# Design review: a nanobody against a Photorhabdus CDI immunity protein

A phenylalanine in a surface loop marked the modelled binding site on the target, a CDI immunity protein domain-containing protein from Photorhabdus. The site also included methionines, a leucine, lysines and several acidic residues.

Target sequence: MNKEQISWLMTTKDYLYQDHGRDLYDVIYATLSEDKMSYKLFLKMASEGHGFSPSEGFSYALDQDWDIPEEFNEVTFFLGEYESLSISPNHFVQLMQYITDAYIQAYPNDKASVELYMEQLRERYP

Starting nanobody (VHH): EVQLVESGGGLVQAGGFLRLSCELRGSTFSNYAMAWFRQAPGKEREFVAGMSWSTKYAEFVKGRFTISRDNAKSTVYLQMSSLKPEDTAIYFCARLLGLRVLPSDEFYQYWGRGTQVTVSS

Predicted complex (target, then binder):
Amino acid sequence: MNKEQISWLMTTKDYLYQDHGRDLYDVIYATLSEDKMSYKLFLKMASEGHGFSPSEGFSYALDQDWDIPEEFNEVTFFLGEYESLSISPNHFVQLMQYITDAYIQAYPNDKASVELYMEQLRERYP
Amino acid sequence: EVQLVESGGGLVQAGGFLRLSCELRGSTFSNYAMAWFRQAPGKEREFVAGMSWSTKYAEFVKGRFTISRDNAKSTVYLQMSSLKPEDTAIYFCARLLGLRVLPSDEFYQYWGRGTQVTVSS
Repeated sequence: MNKEQISWLMTTKDYLYQDHGRDLYDVIYATLSEDKMSYKLFLKMASEGHGFSPSEGFSYALDQDWDIPEEFNEVTFFLGEYESLSISPNHFVQLMQYITDAYIQAYPNDKASVELYMEQLRERYP
Repeated sequence: EVQLVESGGGLVQAGGFLRLSCELRGSTFSNYAMAWFRQAPGKEREFVAGMSWSTKYAEFVKGRFTISRDNAKSTVYLQMSSLKPEDTAIYFCARLLGLRVLPSDEFYQYWGRGTQVTVSS
């Protein structure tokens, strides 16, 4: 991946690292930098309640990844065999909005679609 | 690198059987989703079956196809029975780096070249 194509994401790093979003940033960075999927598809997948694993031993889980989705109460990140960090679903939505705002500045033609996915995500995790 | 190699396609009469194989090469983790998709000429690629911790089938193949895995061989199988001319398509193996099978092909990171299945009436 060309560093200029993900430079918009790199502008979010300090904020996320300081606001309990380190693992979220690292998952998204690995996903984009290794060409696993686009940010737009990553966000769409999250809006449908599905996590992702950009590499072995590095993943995150959303409600549809739980055995009983109705018991979902935290966004969980996994590093190796260990659960690394959890954040509340509401905080996850707040961090994703921050990242999406940076994405829109870089890719304004995608604004309508990513705003729709963010609305779906907010409705999923109020 | 990660590679998916399909085999087992061919020409078969309606009502017949085929077993497709998909060998995963270049990966050390077997818990991610593996799926079969198919594409008939002039049609969009569509989900057939997939497995991770559990199995999922498209409605149109219910009861006729069975997906299975042999972890020792890093291979996923699609056992196809009661084949119909409508099953004629190229069958693709795909891998999603996630724990759940998703029916939309847009989420899958790795794809095989496909294997042709032709069902004569």

The structures and the effect of each replacement were computed predictions, not measurements. Numbering is sequential along each chain and follows no antibody scheme. Each trial was compared with the parent, the best design at that point.

## Trial 1: arginine in place of Trp53

Arginine at this CDR2 position was predicted to stabilize binding. The tryptophan had made no consistent contact, whereas the positively charged arginine formed a salt bridge with target Asp67. The gain may have come from that pairing, from removing the bulky ring, or from both. Arg53 was carried forward.

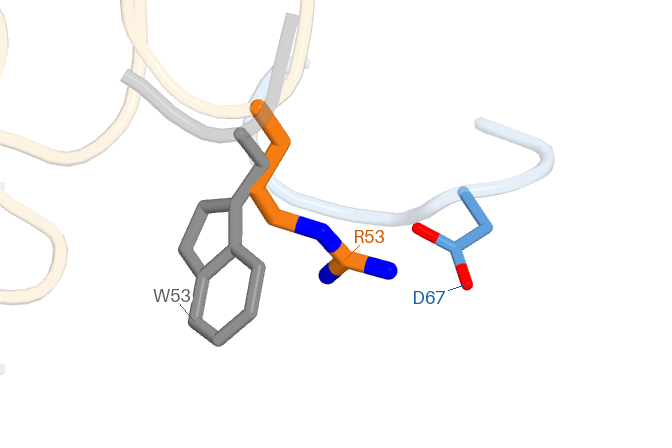
Arginine (orange) in place of Trp53 (gray), with target Asp67 (blue). Here and below, any dashes link polar atoms that lie close in one sampled model; the text counts only contacts that most of the models share.

## Trial 2: histidine in place of Arg53

The computed effect of histidine on binding was unfavorable. The parent's arginine had reached target Asp67, something a shorter, mostly uncharged ring is less equipped to do. The variant could not be placed reliably on the target, so the cause remained uncertain, and Arg53 stayed.

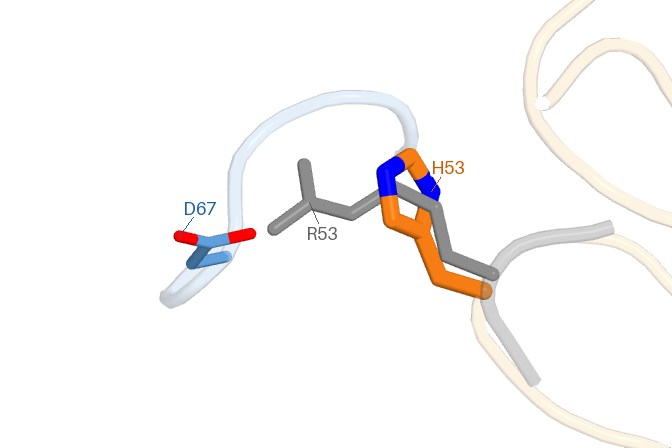
Histidine in place of Arg53, with target Asp67.

## Trial 3: tryptophan in place of Leu96

This variant was predicted to engage the target far less strongly than the parent. Leu96, in CDR3, had rested against Met45 on a target helix, and with tryptophan no dependable binding arrangement emerged. Both side chains are hydrophobic, which suggested that shape mattered here.

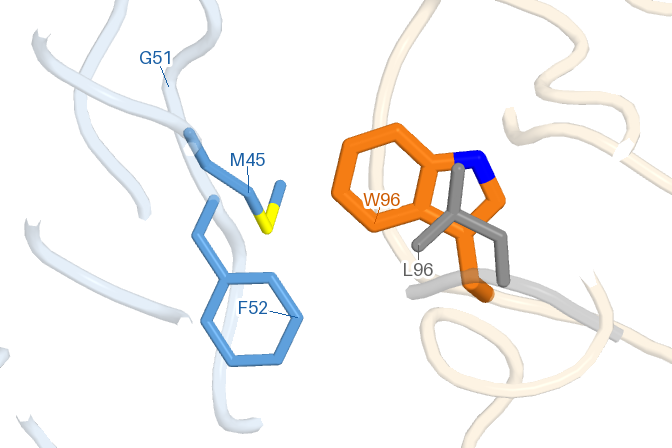
Tryptophan in place of Leu96, with target Met45, Gly51 and Phe52.

## Trial 4: glycine in place of Leu97, aspartate in place of Gln109

Together these replacements greatly weakened the modelled interaction. Both CDR3 residues had lain against target Lys36 and Phe52, and Gln109 had also hydrogen-bonded to the Lys36 backbone. The variant's position was uncertain. Shortening both side chains probably uncovered the phenylalanine, but this trial could not apportion the loss.

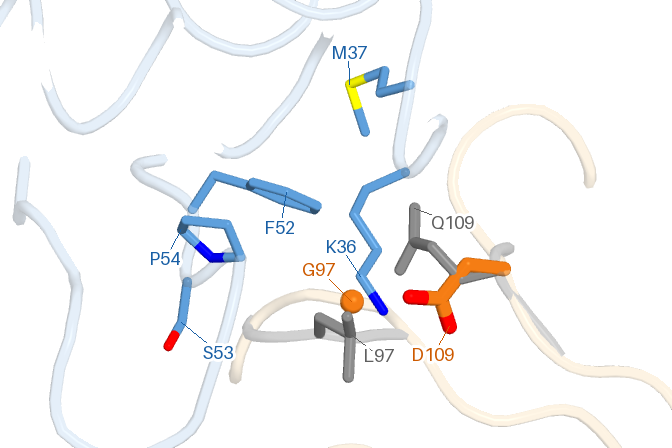
Glycine in place of Leu97 and aspartate in place of Gln109, overlaid on the parent's pose, with target Lys36, Met37, Phe52, Ser53 and Pro54.

## Trial 5: proline in place of Leu96, aspartate in place of Tyr110

The computed verdict on this pair was strongly destabilizing for binding. In the parent, Leu96 had touched target Met45 and Tyr110 had hydrogen-bonded to target Lys36. The variant gave no trustworthy complex. Proline may have distorted CDR3, or aspartate may have lacked the tyrosine's reach.

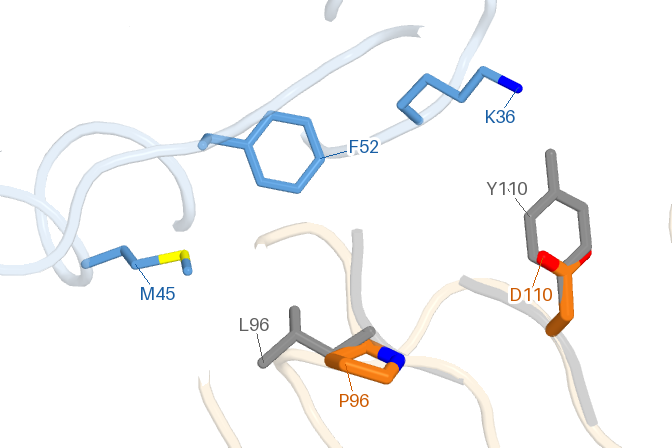
Proline in place of Leu96 and aspartate in place of Tyr110, overlaid on the parent's pose, with target Lys36, Met45 and Phe52.

## Trial 6: isoleucine in place of Gly98

The prediction for isoleucine was highly unfavorable. Gly98 had no persistent target contact to lose, yet the variant could not be positioned with confidence. A bulky, branched side chain may have crowded the interface or restricted a bend in CDR3.

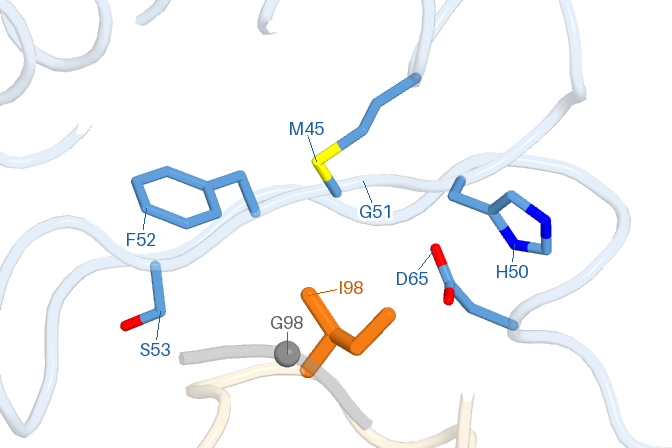
Isoleucine in place of Gly98, with target Met45, His50, Gly51, Phe52, Ser53 and Asp65.

## Trial 7: asparagine in place of Tyr32, alanine in place of Gly98

The double variant was expected to bind more strongly than the parent. Tyr32, in CDR1, had pressed against target Ser53 and hydrogen-bonded to it, while asparagine only grazed it. Ala98 added faint contact with target Met45 and Gly51. A methyl group may have fitted where isoleucine could not, but such light contacts did not explain the gain, and neither replacement was tested alone. Both were carried forward.

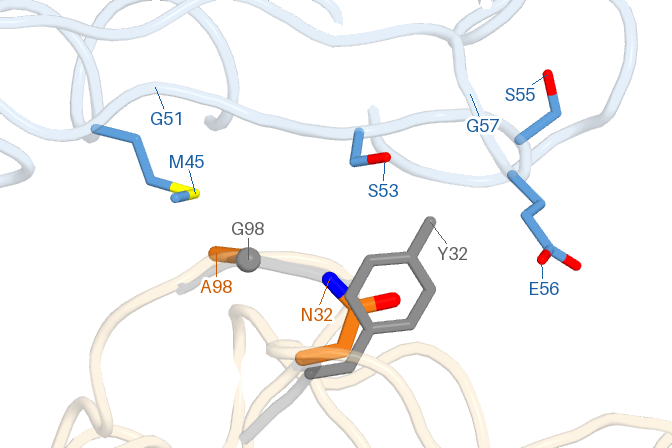
Asparagine in place of Tyr32 and alanine in place of Gly98, with target Met45, Gly51, Ser53, Ser55, Glu56 and Gly57.

## Trial 8: isoleucine in place of Arg100

Isoleucine at this CDR3 position sharply weakened the predicted interaction. It kept the arginine's contact with target His50 but lost its hydrogen bonds to the backbone of target Gln64 and Trp66. Binder Phe107 also lost touch with target Leu41. This edge of the site appeared to need a hydrogen-bonding group, which a hydrocarbon side chain cannot supply.

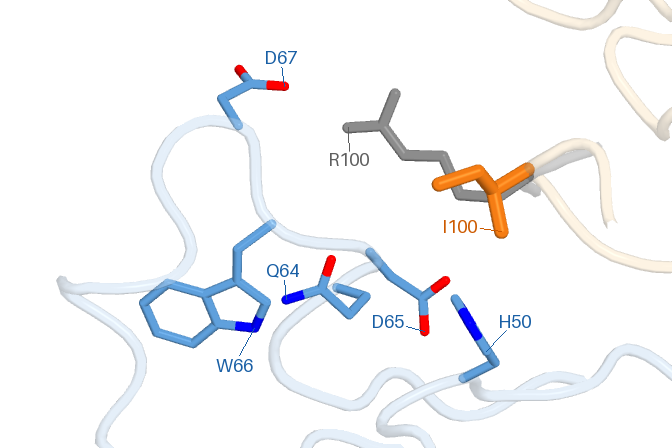
Isoleucine in place of Arg100, with target His50, Gln64, Asp65, Trp66 and Asp67.

## Trial 9: serine in place of Arg100

Serine was computed to be stabilizing for binding. It gave up the arginine's bonds to the target backbone, but stayed against target His50 and hydrogen-bonded to both His50 and Asp65. Binder Arg53 also gained a hydrogen bond to the backbone of target Asp65. Position 100 thus seemed to reward hydrogen bonding more than length or charge. Ser100 joined the parent.

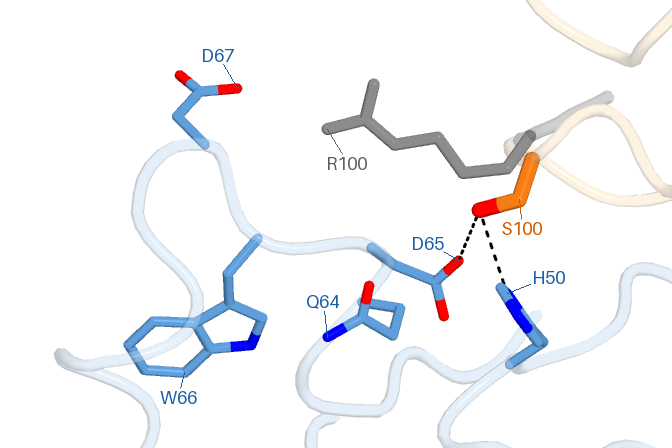
Serine in place of Arg100, with target His50, Gln64, Asp65, Trp66 and Asp67.

## Trial 10: glutamate in place of Asp105

The predicted effect on binding was about neutral. Neither residue made lasting contact with the target, so a longer side chain of the same charge presumably had little to alter. The parent kept Asp105.

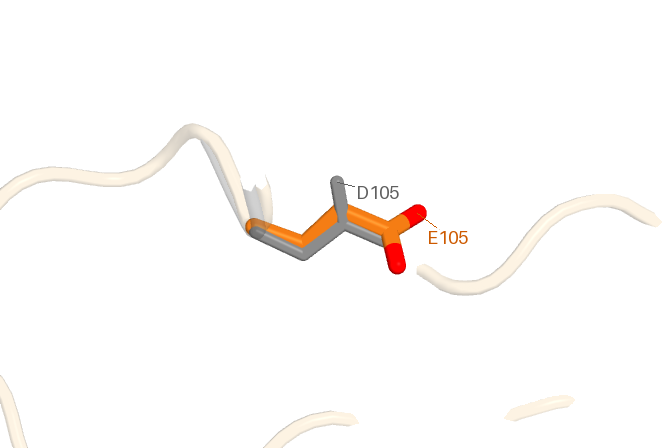
Glutamate in place of Asp105, with no target residue near enough to be drawn.

## Trial 11: methionine in place of Leu96

The methionine variant bound far less strongly than the parent in the prediction. Leucine had sat against target Met45, and the variant had no reliable placement. Methionine is hydrophobic and similar in size, so the position seemed to depend on leucine's compact, branched shape, consistent with the earlier replacements there.

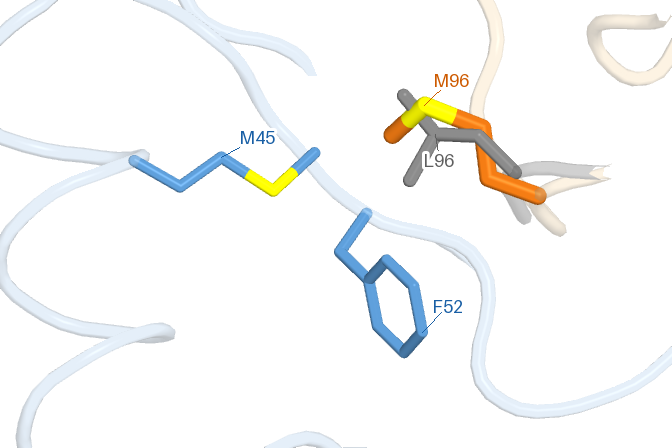
Methionine in place of Leu96, with target Met45 and Phe52.

## Trial 12: glycine in place of Glu106

Glycine here greatly weakened the computed interaction. Glu106, in CDR3, had leaned on target Leu41 and formed a salt bridge with target Lys44, both helical residues. The variant's binding mode was unresolved, but glycine has no side chain for either contact and may also have loosened the loop.

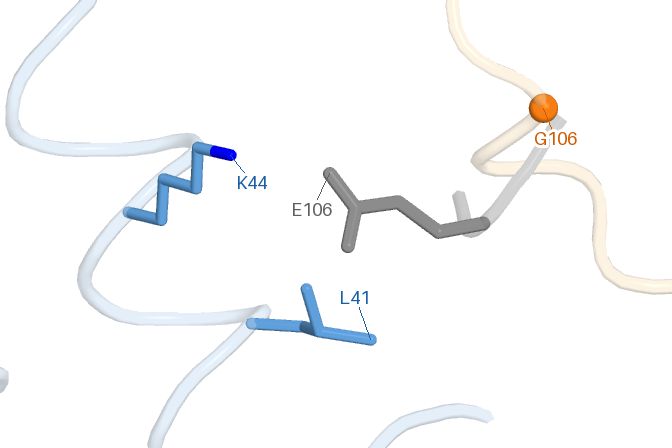
Glycine in place of Glu106, overlaid on the parent's pose, with target Leu41 and Lys44.

## Trial 13: glycine in place of Leu97

This replacement was predicted to be strongly destabilizing for binding. The backbone-to-backbone hydrogen bond with target Ser53 survived, but the leucine's packing against target Lys36 and Phe52 disappeared. New contacts, from binder Leu96 to target Phe52 and from binder Ser100 to the target Gln64 backbone, did not compensate. The hydrophobic side chain therefore appeared important in its own right.

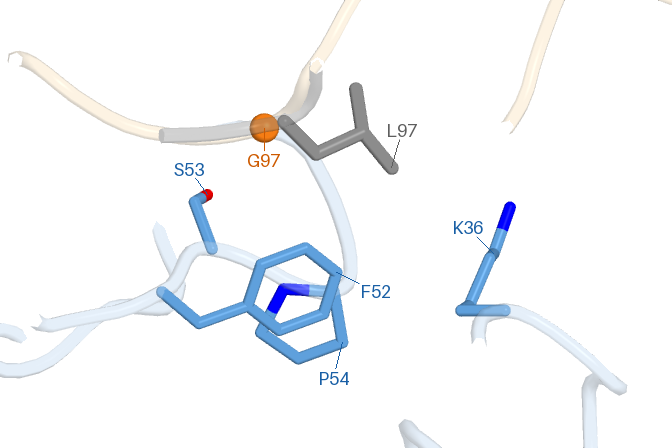
Glycine in place of Leu97, with target Lys36, Phe52, Ser53 and Pro54.

## Trial 14: arginine in place of Glu106

The modelled effect of arginine was very unfavorable. Glutamate had contacted target Leu41 and paired with target Lys44, while the variant yielded no dependable complex. Arginine would be expected to repel the lysine. Taken with the glycine result, this pointed to a need for the acidic side chain.

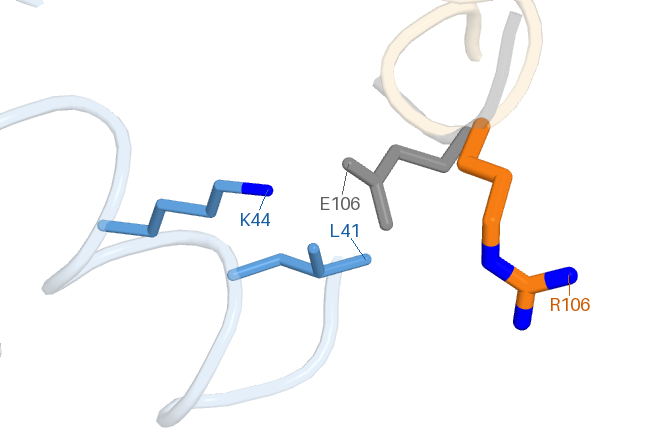
Arginine in place of Glu106, overlaid on the parent's pose, with target Leu41 and Lys44.

## Trial 15: serine in place of Arg53

The serine variant was predicted to engage the target about as strongly as the parent. It lost the salt bridge with target Asp67 and the hydrogen bond to the target Asp65 backbone, and made no regular contact of its own. The contacts did not explain the tie, which suggested that avoiding a ring here mattered more than pairing charges. The parent kept Arg53.

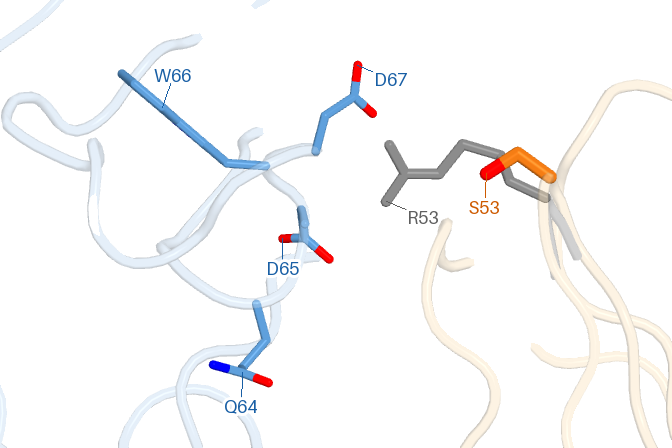
Serine in place of Arg53, with target Gln64, Asp65, Trp66 and Asp67.

## The resulting nanobody

The best design came from trial 9, and its predicted binding was far better than that of the start, with a confidently modelled interface. It carried asparagine in place of Tyr32, arginine in place of Trp53, alanine in place of Gly98 and serine in place of Arg100.

Final sequence: EVQLVESGGGLVQAGGFLRLSCELRGSTFSNNAMAWFRQAPGKEREFVAGMSRSTKYAEFVKGRFTISRDNAKSTVYLQMSSLKPEDTAIYFCARLLALSVLPSDEFYQYWGRGTQVTVSS

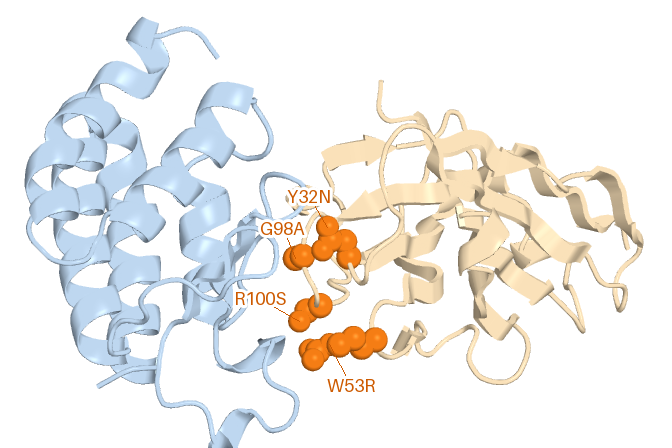
The final complex, with the target pale blue, the binder pale orange and the side chains that differ from the start as orange spheres.

## What this target wants from a binder

The predictions favored a CDR3 that covered target Phe52 and Met45 with closely fitting hydrophobic side chains. Binder Leu96 and Leu97 had the strongest support, along with the acidic Glu106 opposite target Lys44. Binder Leu102 and Phe107 extended the hydrophobic cover, Gln109 and Tyr110 hydrogen-bonded to target Lys36, and Thr28 to target Glu56, although none of these was tested alone.

At binder position 100, the predictions favored a small hydrogen-bonding residue facing target His50 and Asp65. Position 98 suited a small residue, and its alanine lay against target Phe52 in the final model, though it shared credit with Asn32. Position 53 accepted arginine or serine, and position 105 either acidic residue.

The predictions argued against reshaping binder Leu96, stripping the side chain from Leu97, or removing or reversing the charge of Glu106. They also disfavored bulk at position 98, a purely hydrophobic residue at 100 and an aromatic ring at 53.